A single tryptophan sits on a helix of Pcc1, a transcription factor from the Asgard group and the target of this antibody Fv. Every structure and binding outcome here was computed, and none was checked by experiment.

Target sequence: MPIHKKQSGPIISCQANLELDFENSTTAQLVLEALLPESDSIPSDRAIATLSAKGSILSIDITASDLTALRASMNSYLAWASSCQRALELLDASP

Starting Fv: VH: EVQLQQSGPELVQPGASVKISCKTSGYDFTPYYSHWVKQSHGKSLEWIGGIKVKNGKTSYKQSFKDKATLTVDKSSSTAYMELNSLTSEDSAVYYCATDDVLYWGQGTLVTVSA VL: DILLTQSPAILSVSPGERVSFSCRASQSVLDNLHWFQQRINGSPRLLIEYADVRVSGIPSRFSGSGSGTDFTLTINSVESEDIADYYCQQLYRYPLTFGSGTKLEIK

Folding the sequences together gives this model.
């Protein structure tokens, strides 16, 4: 398999750290809590993510077996975080 | 080269059970999901479920939850699907596939005779 | 469940023509969409993973594009060996789902 396919060579992995700075720790924690169920719903284990929040910073640490899986995982988390932030902005909107 | 070899065709009576095997070779590997897919009359592909090889954890499409049972034997690199209480609607070709459905077995034809 | 709608059901083209297959998802799957080829009496074969990444060993005439809900598989110059059914499949959420397929015929 192109991923597990390096069957005769050394173990290869790719890593990325995404740090997303939200305006305050409440927002970072809310986004973390929203993303944890999404991380559990991923059908493939070619990429594994660890999420944490410290202050206003949400950290997403991704390990993947190949660059294609890393790209897909990064795109998913960035899209989900953006959707969460837009949802929070709508909840804060007042006439 | 990765190969998934499935057990041969089955002709069975209504109400019986059948167990299909899928042996993986050419990998230097654990842990992967083993997925199962039904193809009726050479057209629709329908995911049945998957089993994570390293810990036996399963996920099923709801319509197959009482129909199919997935297991794995890590020592022989073989995944199994058992279909119970067979009816003519279960006549189909059944495929196994690896994690992310990258590699597919050759298919196993199950025919449930009336 | 995420519904994948493929259109048209049948494409009939001459060798050397460019052909495009459409797949539309009922909700965004981001780039978590795969394309498969299935020749008559054959097993499905993965052509494109994650919307636009060609699998190793797949001829360069195959390409994929799209994201979100709208996806396209393109064969730049169709060859007779490309006669097959083509399916899209999402790997975004369980249950995994497939489109109903598009049959490619060569005139």
């Amino acid at each position: 398999m192109p991923i597990h396919k390096k069957q005769s060579g050394p173990i290869i992995s790719c890593q990325a750290n995404l740090e997303l700075d939200f305006e305050n720790s409440t927002t970072a924690q809310l986004v973390l809590e929203a993303l944890l169920p999404e991380s559990d719903s991923i059908p493939s284990d070619r990429a594994i993510a660890t999420l944490s929040a410290k202050g206003s910073i949400l950290s997403i640490d991704i390990t993947a077996s190949d660059l294609t899986a890393l790209r897909a995982s990064m795109n998913s988390y960035l899209a989900w975080a953006s959707s969460c932030q837009r949802a929070l902005e709508l909840l804060d909107a007042s006439p | 080269e990765v190969q998934l070899q499935q057990s041969g065709p089955e002709l069975v009576q209504p109400g019986a059970s059948v167990k299909i095997s899928c042996k993986t070779s050419g990998y230097d590997f654990t842990p992967y999901y083993s997925h199962w897919v039904k193809q009726s009359h050479g057209k629709s592909l329908e995911w049945i479920g998957g089993i994570k090889v390293k810990n036996g954890k399963t996920s099923y499409k709801q319509s197959f939850k009482d129909k199919a049972t997935l297991t794995v034997d890590k020592s022989s690199s073989t995944a199994y699907m058992e279909l119970n209480s067979l009816t003519s609607e279960d006549s189909a070709v059944y495929y196994c596939a690896t994690d992310d459905v990258l590699y597919w077995g050759q298919g196993t034809l199950v025919t449930v005779s009336a | 469940d995420i519904l994948l709608t493929q259109s048209p059901a049948i494409l009939s083209v001459s060798p050397g023509e460019r052909v495009s297959f459409s797949c539309r998802a009922s909700q965004s799957v981001l780039d978590n969409l795969h394309w498969f080829q299935q020749r008559i009496n054959g097993s499905p074969r993965l052509l494109i993973e994650y919307a636009d990444v060609r699998v190793s060993g797949i001829p360069s005439r195959f390409s994929g594009s799209g994201s979100g809900t709208d996806f396209t598989l393109t064969i730049n110059s169709v060859e007779s060996e490309d006669i097959a059914d083509y399916y899209c499949q999402q790997l975004y959420r369980y249950p995994l789902t497939f489109g109903s397929g598009t049959k490619l015929e060569i005139k």

Residues are numbered sequentially along each chain, and the antibody's are marked heavy or light. The starting Fv could not be placed reliably on the target.

As a variant of that start, light L30I/V55L was predicted to be a far stronger binder. A defined complex emerged, with light I30 in CDR-L1 lying against target N75, S76, A79 and W80, a helical patch suited to an aliphatic side chain. Light L55 made no lasting contact, though the pair was never separated. Both were carried into the current lead.

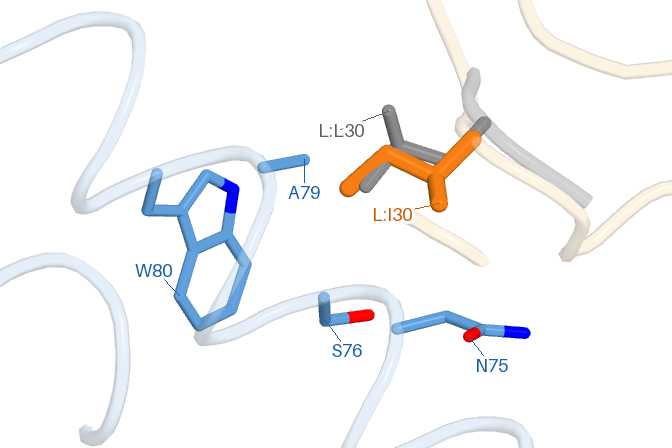
Light L30I beside target N75, S76, A79 and W80, with the old side chain gray, the new one orange and the target's residues blue. In every panel, a dashed line is a polar contact in that particular model; the text counts only contacts that most of the models share.

With heavy F29L/Y103F and light D31L/R93S, the binder was expected to bind worse. Light 31 traded a salt bridge to target R71 and a hydrogen bond to N75 for simple packing. Light 93 lost its salt bridge to target E38, and heavy 103 its hydrogen bond to the target P2 backbone. The pose moved, and no single loss could be blamed.

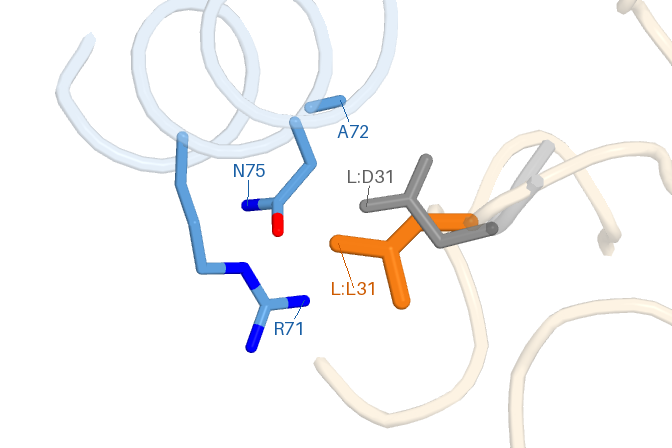
Light D31L with target R71, A72 and N75.

In silico, heavy Y32F/D100S with light D31E/L91G lowered affinity sharply. No dependable complex remained. In the current lead, heavy D100 in CDR-H3 had bonded to target S44 and paired with R46, while light L91 rested on target P43. Trimming both may have loosened the hold on that loop.

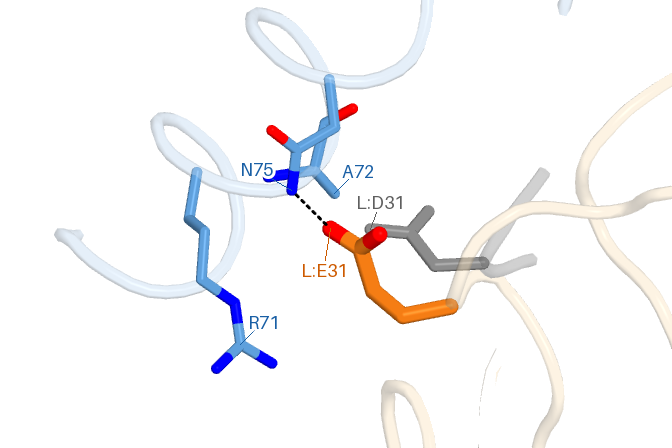
Light D31E with target R71, A72 and N75.

For heavy Y33R/Y103H with light I30G/D31S, predicted binding was far lower. Again the Fv found no settled position. Glycine removed the light 30 side chain from the target W80 patch and serine removed the charge facing target R71, though the heavy replacements may also have contributed.

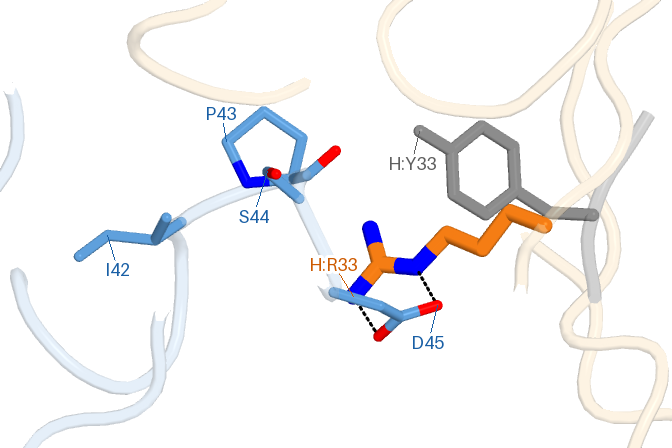
Heavy Y33R with target I42, P43, S44 and D45.

The heavy D99G/D100S and light I30L/Y92F variant was predicted to bind much less avidly than the current lead. It gave no trustworthy model. It lacked both the heavy D100 carboxylate and the light Y92 hydroxyl that had bonded to target W80, and it reshaped light 30, so the cause was ambiguous.

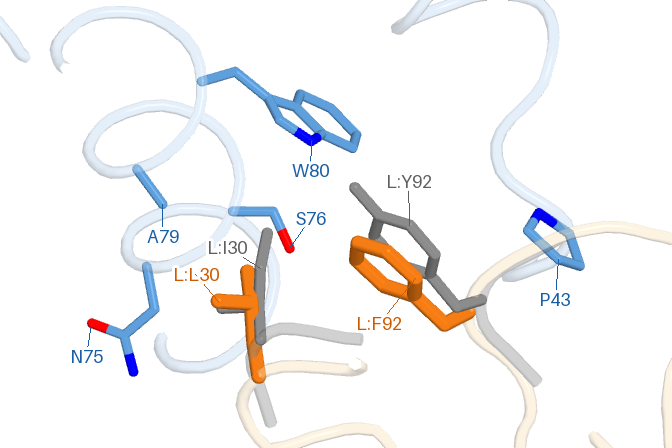
Light I30L/Y92F with target P43, N75, S76, A79 and W80.

With heavy Y33S, the modelled binder appeared to bind more tightly. The CDR-H1 tyrosine had only grazed target D45, whereas serine hydrogen-bonded to it through both backbone and side chain. A small donor probably let this carboxylate come closer. The pose adjusted, lifting light L91 off target P43 and bringing heavy D99 to the D45 backbone despite their like charges. This became the current lead.

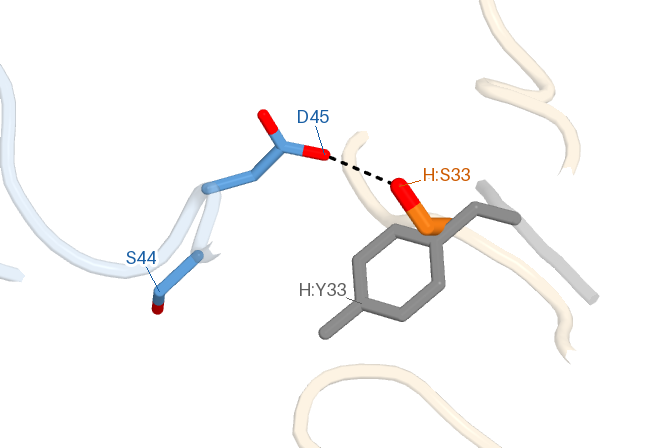
Heavy Y33S with target S44 and D45.

Heavy Y32P/D99V with light Y50Q/Y94T made a weaker predicted binder. Light Q50 in CDR-L2 preserved the tyrosine's contacts with target T68, R71 and A72. As the pose changed, however, light T94 and L96 both left target P43, and heavy K52 lost its salt bridge to target D45. Those losses plausibly outweighed new contacts from heavy P32 and V99.

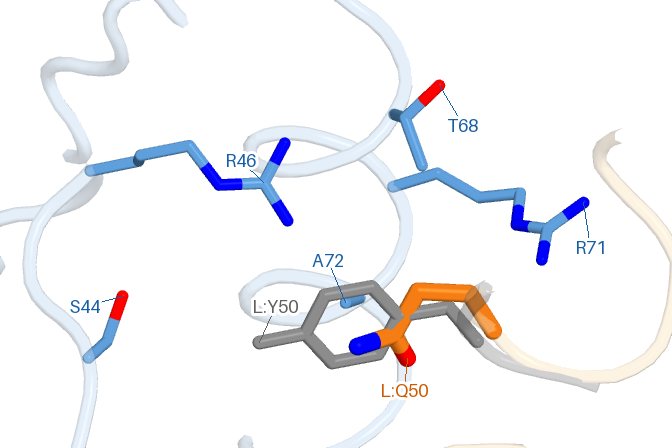
Light Y50Q with target S44, R46, T68, R71 and A72.

Given light Y94M alone, the binder was expected to bind far worse. Methionine in CDR-L3 still met target P43 and also reached I42, while light R93 left target S41 and light E49 came near the similarly charged target D66. This hardly explained so large a drop, but a flat ring may suit the proline better than a flexible chain.

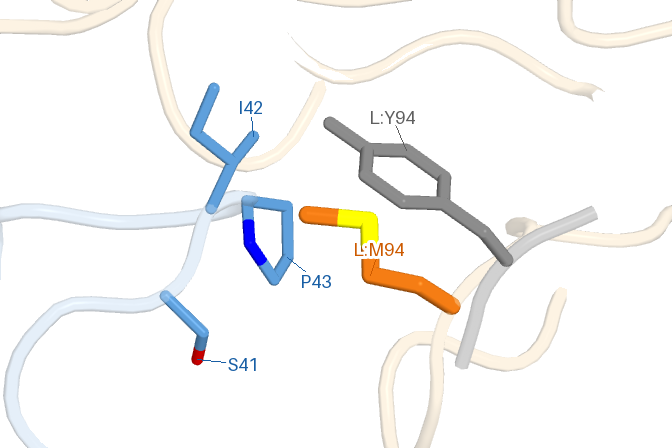
Light Y94M with target S41, I42 and P43.

In the calculations, heavy G56D/D99Y with light D31L/Y92L raised affinity. Heavy Y99 lay against target R46 and removed an acid from beside D45, a plausible benefit, while heavy D56 made no contact. Light L31 and L92 gave up their polar bonds, including the salt bridge to target R71, but stayed against N75 and W80 respectively. Light N32 gained a hydrogen bond to target S76. Credit could not be divided, and all four entered the current lead.

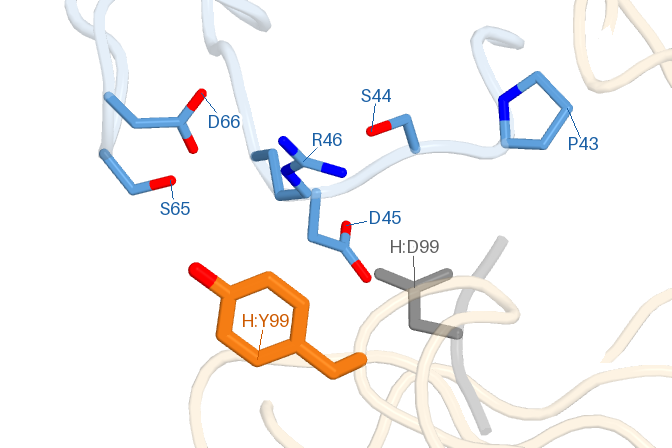
Heavy D99Y with target P43, S44, D45, R46, S65 and D66.

For heavy Y27E/Y99F with light L91D/Y94R, computed binding fell steeply. Light L91, by now back on target P43, became an aspartate that only brushed it, although light R94 kept its proline contact and bonded to the target S41 backbone. Charges may sit poorly around this nonpolar ring. The pose also moved, taking heavy 99 from target R46 to K6 and breaking the light N32 bond.

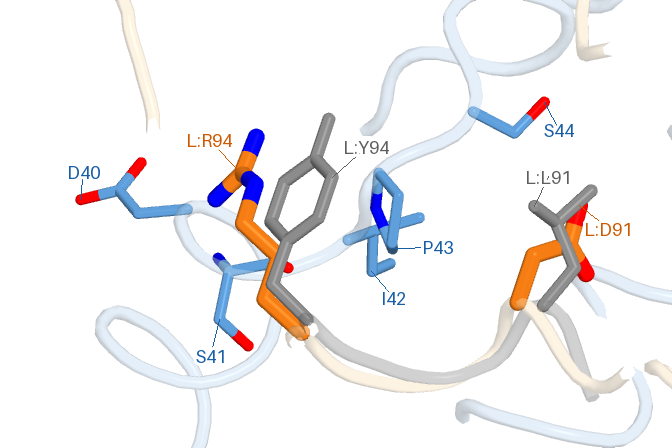
Light L91D/Y94R with target D40, S41, I42, P43 and S44.

The heavy D100L and light I30L/D52K/Y94F variant was predicted to bind far less avidly. No reliable complex formed. Leucine could not reproduce the side-chain hydrogen bonding of heavy D100 at the target S44 loop, and light D52K turned a salt bridge with target R71 into a likely repulsion. Either might have sufficed.

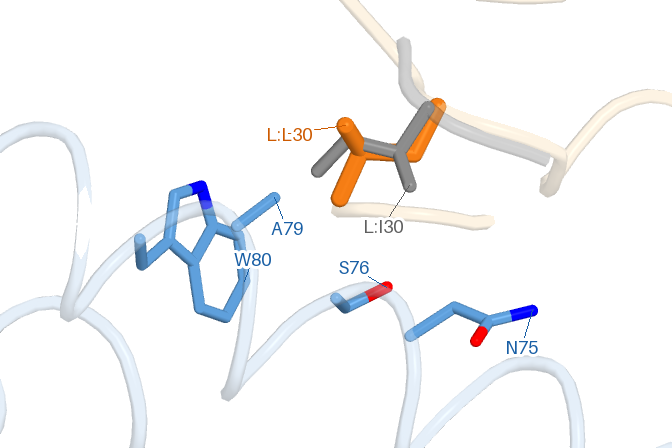
Light I30L with target N75, S76, A79 and W80.

With heavy G26A/Y32W/K57Y and light I30L, the model appeared to bind less tightly. Leucine retained target S76 and A79 but lost N75 and W80, hinting that isoleucine's branching fitted better. The heavy positions had made only glancing contacts or none, but their share was unresolved.

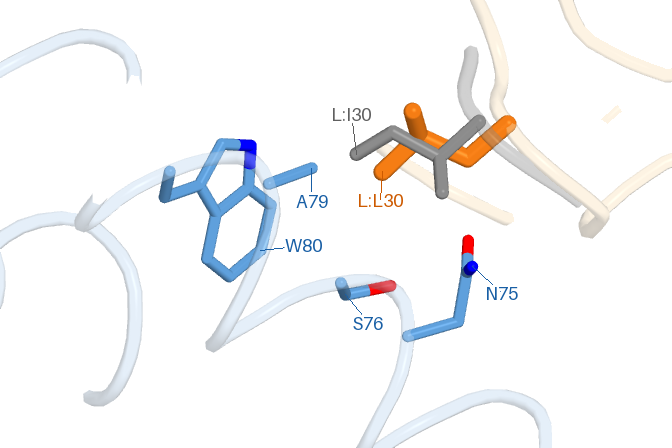
Light I30L against target N75, S76, A79 and W80.

Relative to the current lead, heavy P31A/S34V/Y99T with light Y94F was an equally effective binder by prediction. Light F94 stayed on target P43, suggesting that the ring mattered more than its hydroxyl. Heavy T99 lost target R46, perhaps offset by new contacts from light Y50 and L91 to target S44. The replacements were not kept.

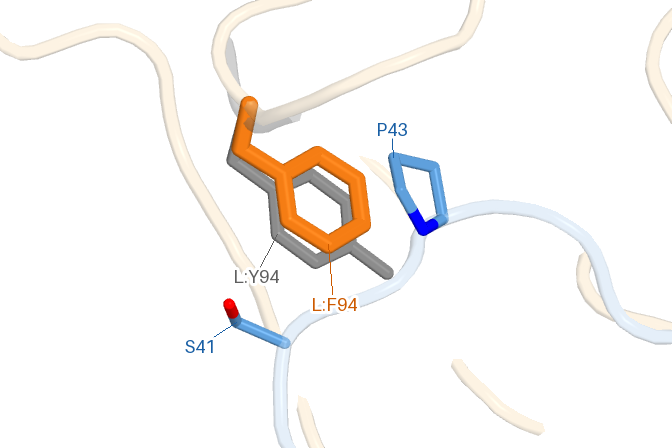
Light Y94F with target S41 and P43.

Light L31W was expected to make binding much worse. Tryptophan touched target N75 just as leucine had, and heavy Y32 and Y99 even gained contacts with target D45 and S65. The contacts did not account for the decline; the indole may simply have been too bulky beside the helix.

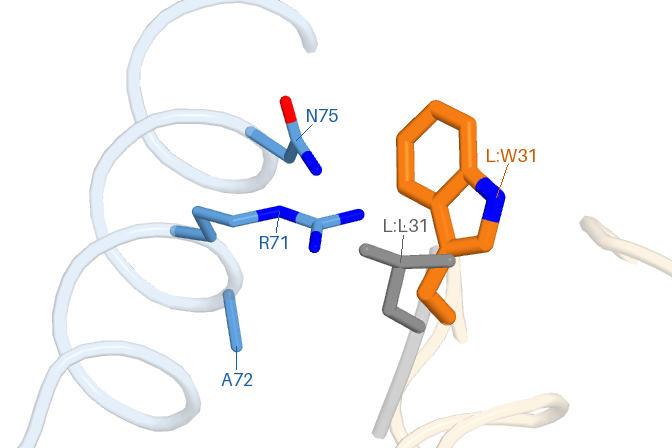
Light L31W with target R71, A72 and N75.

In silico, light I30V left affinity about the same. The shorter side chain held target N75 and S76 but lost A79 and W80, while light Y50 gained a hydrogen bond to target S44. Reaching the tryptophan from here was apparently dispensable, and valine shares isoleucine's beta branch. The current lead kept isoleucine.

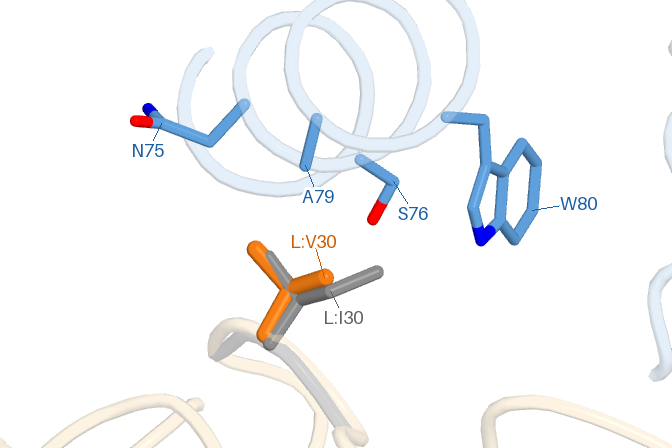
Light I30V with target N75, S76, A79 and W80.

For heavy F29V, predicted binding was steady. Neither side chain at this CDR-H1 position engaged the target, and contacts gained elsewhere with target S44 and D45 brought no clear benefit. Phenylalanine stayed.

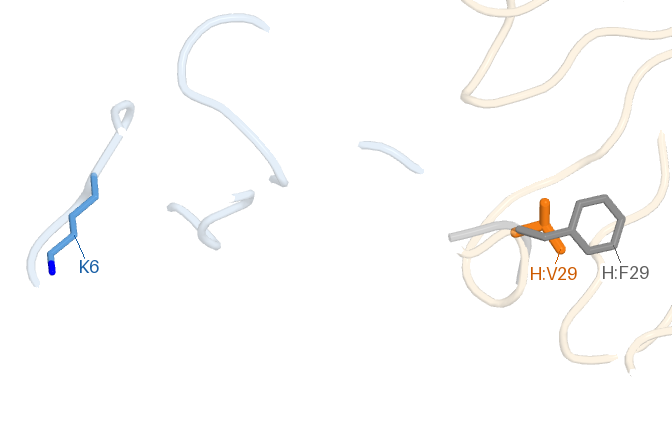
Heavy F29V with target K6.

The heavy G26W/K57R and light E49Q/V53T variant was computed to bind less avidly than the current lead. At framework position light 49, a salt bridge to target R46 became a neutral hydrogen bond, a plausible but unisolated cost. Light T53 still met target T68, while heavy 26 lost its faint touch on target K5 and K6.

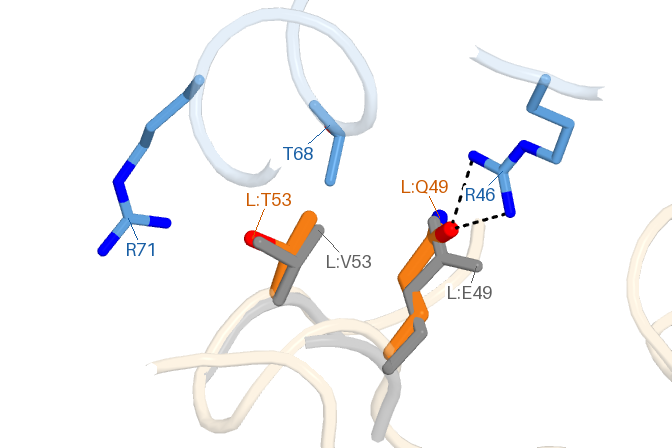
Light E49Q/V53T with target R46, T68 and R71.

The best design overall therefore carried heavy Y33S/G56D/D99Y and light L30I/D31L/V55L/Y92L. It had a well-defined modelled interface and was predicted to bind far better than the start.

Final Fv: VH: EVQLQQSGPELVQPGASVKISCKTSGYDFTPYSSHWVKQSHGKSLEWIGGIKVKNDKTSYKQSFKDKATLTVDKSSSTAYMELNSLTSEDSAVYYCATYDVLYWGQGTLVTVSA VL: DILLTQSPAILSVSPGERVSFSCRASQSVILNLHWFQQRINGSPRLLIEYADVRLSGIPSRFSGSGSGTDFTLTINSVESEDIADYYCQQLLRYPLTFGSGTKLEIK

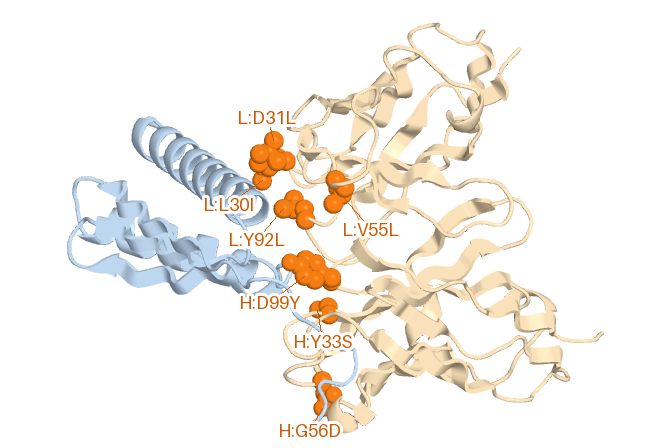
The whole final complex, with the target pale blue, the binder pale orange and side chains that differ from the start as orange spheres.

On the target's loop, the predictions favored a small hydrogen-bond donor at heavy 33 for D45, supported by heavy K52. Target S44 and R46 were held by heavy D100, with the acid of light E49 also pairing with R46. Heavy 99 accepted tyrosine or threonine. Target P43 favored nonpolar neighbors: leucines at light 91 and 96 and an aromatic ring at light 94.

Along the helix, the predictions favored isoleucine or valine at light 30 and moderate bulk at light 31, with light N32 bonding to target S76, light L92 against W80, and light Y50 and V53 over T68. Light D52 and R93 supplied opposite charges to target R71 and E38.

The clearest things to avoid were methionine at light 94 and tryptophan at light 31. Replacing heavy D100, reversing the charge at light 52, placing charges beside target P43, or putting leucine or glycine at light 30 also went with poorer predicted binding, though always alongside other replacements.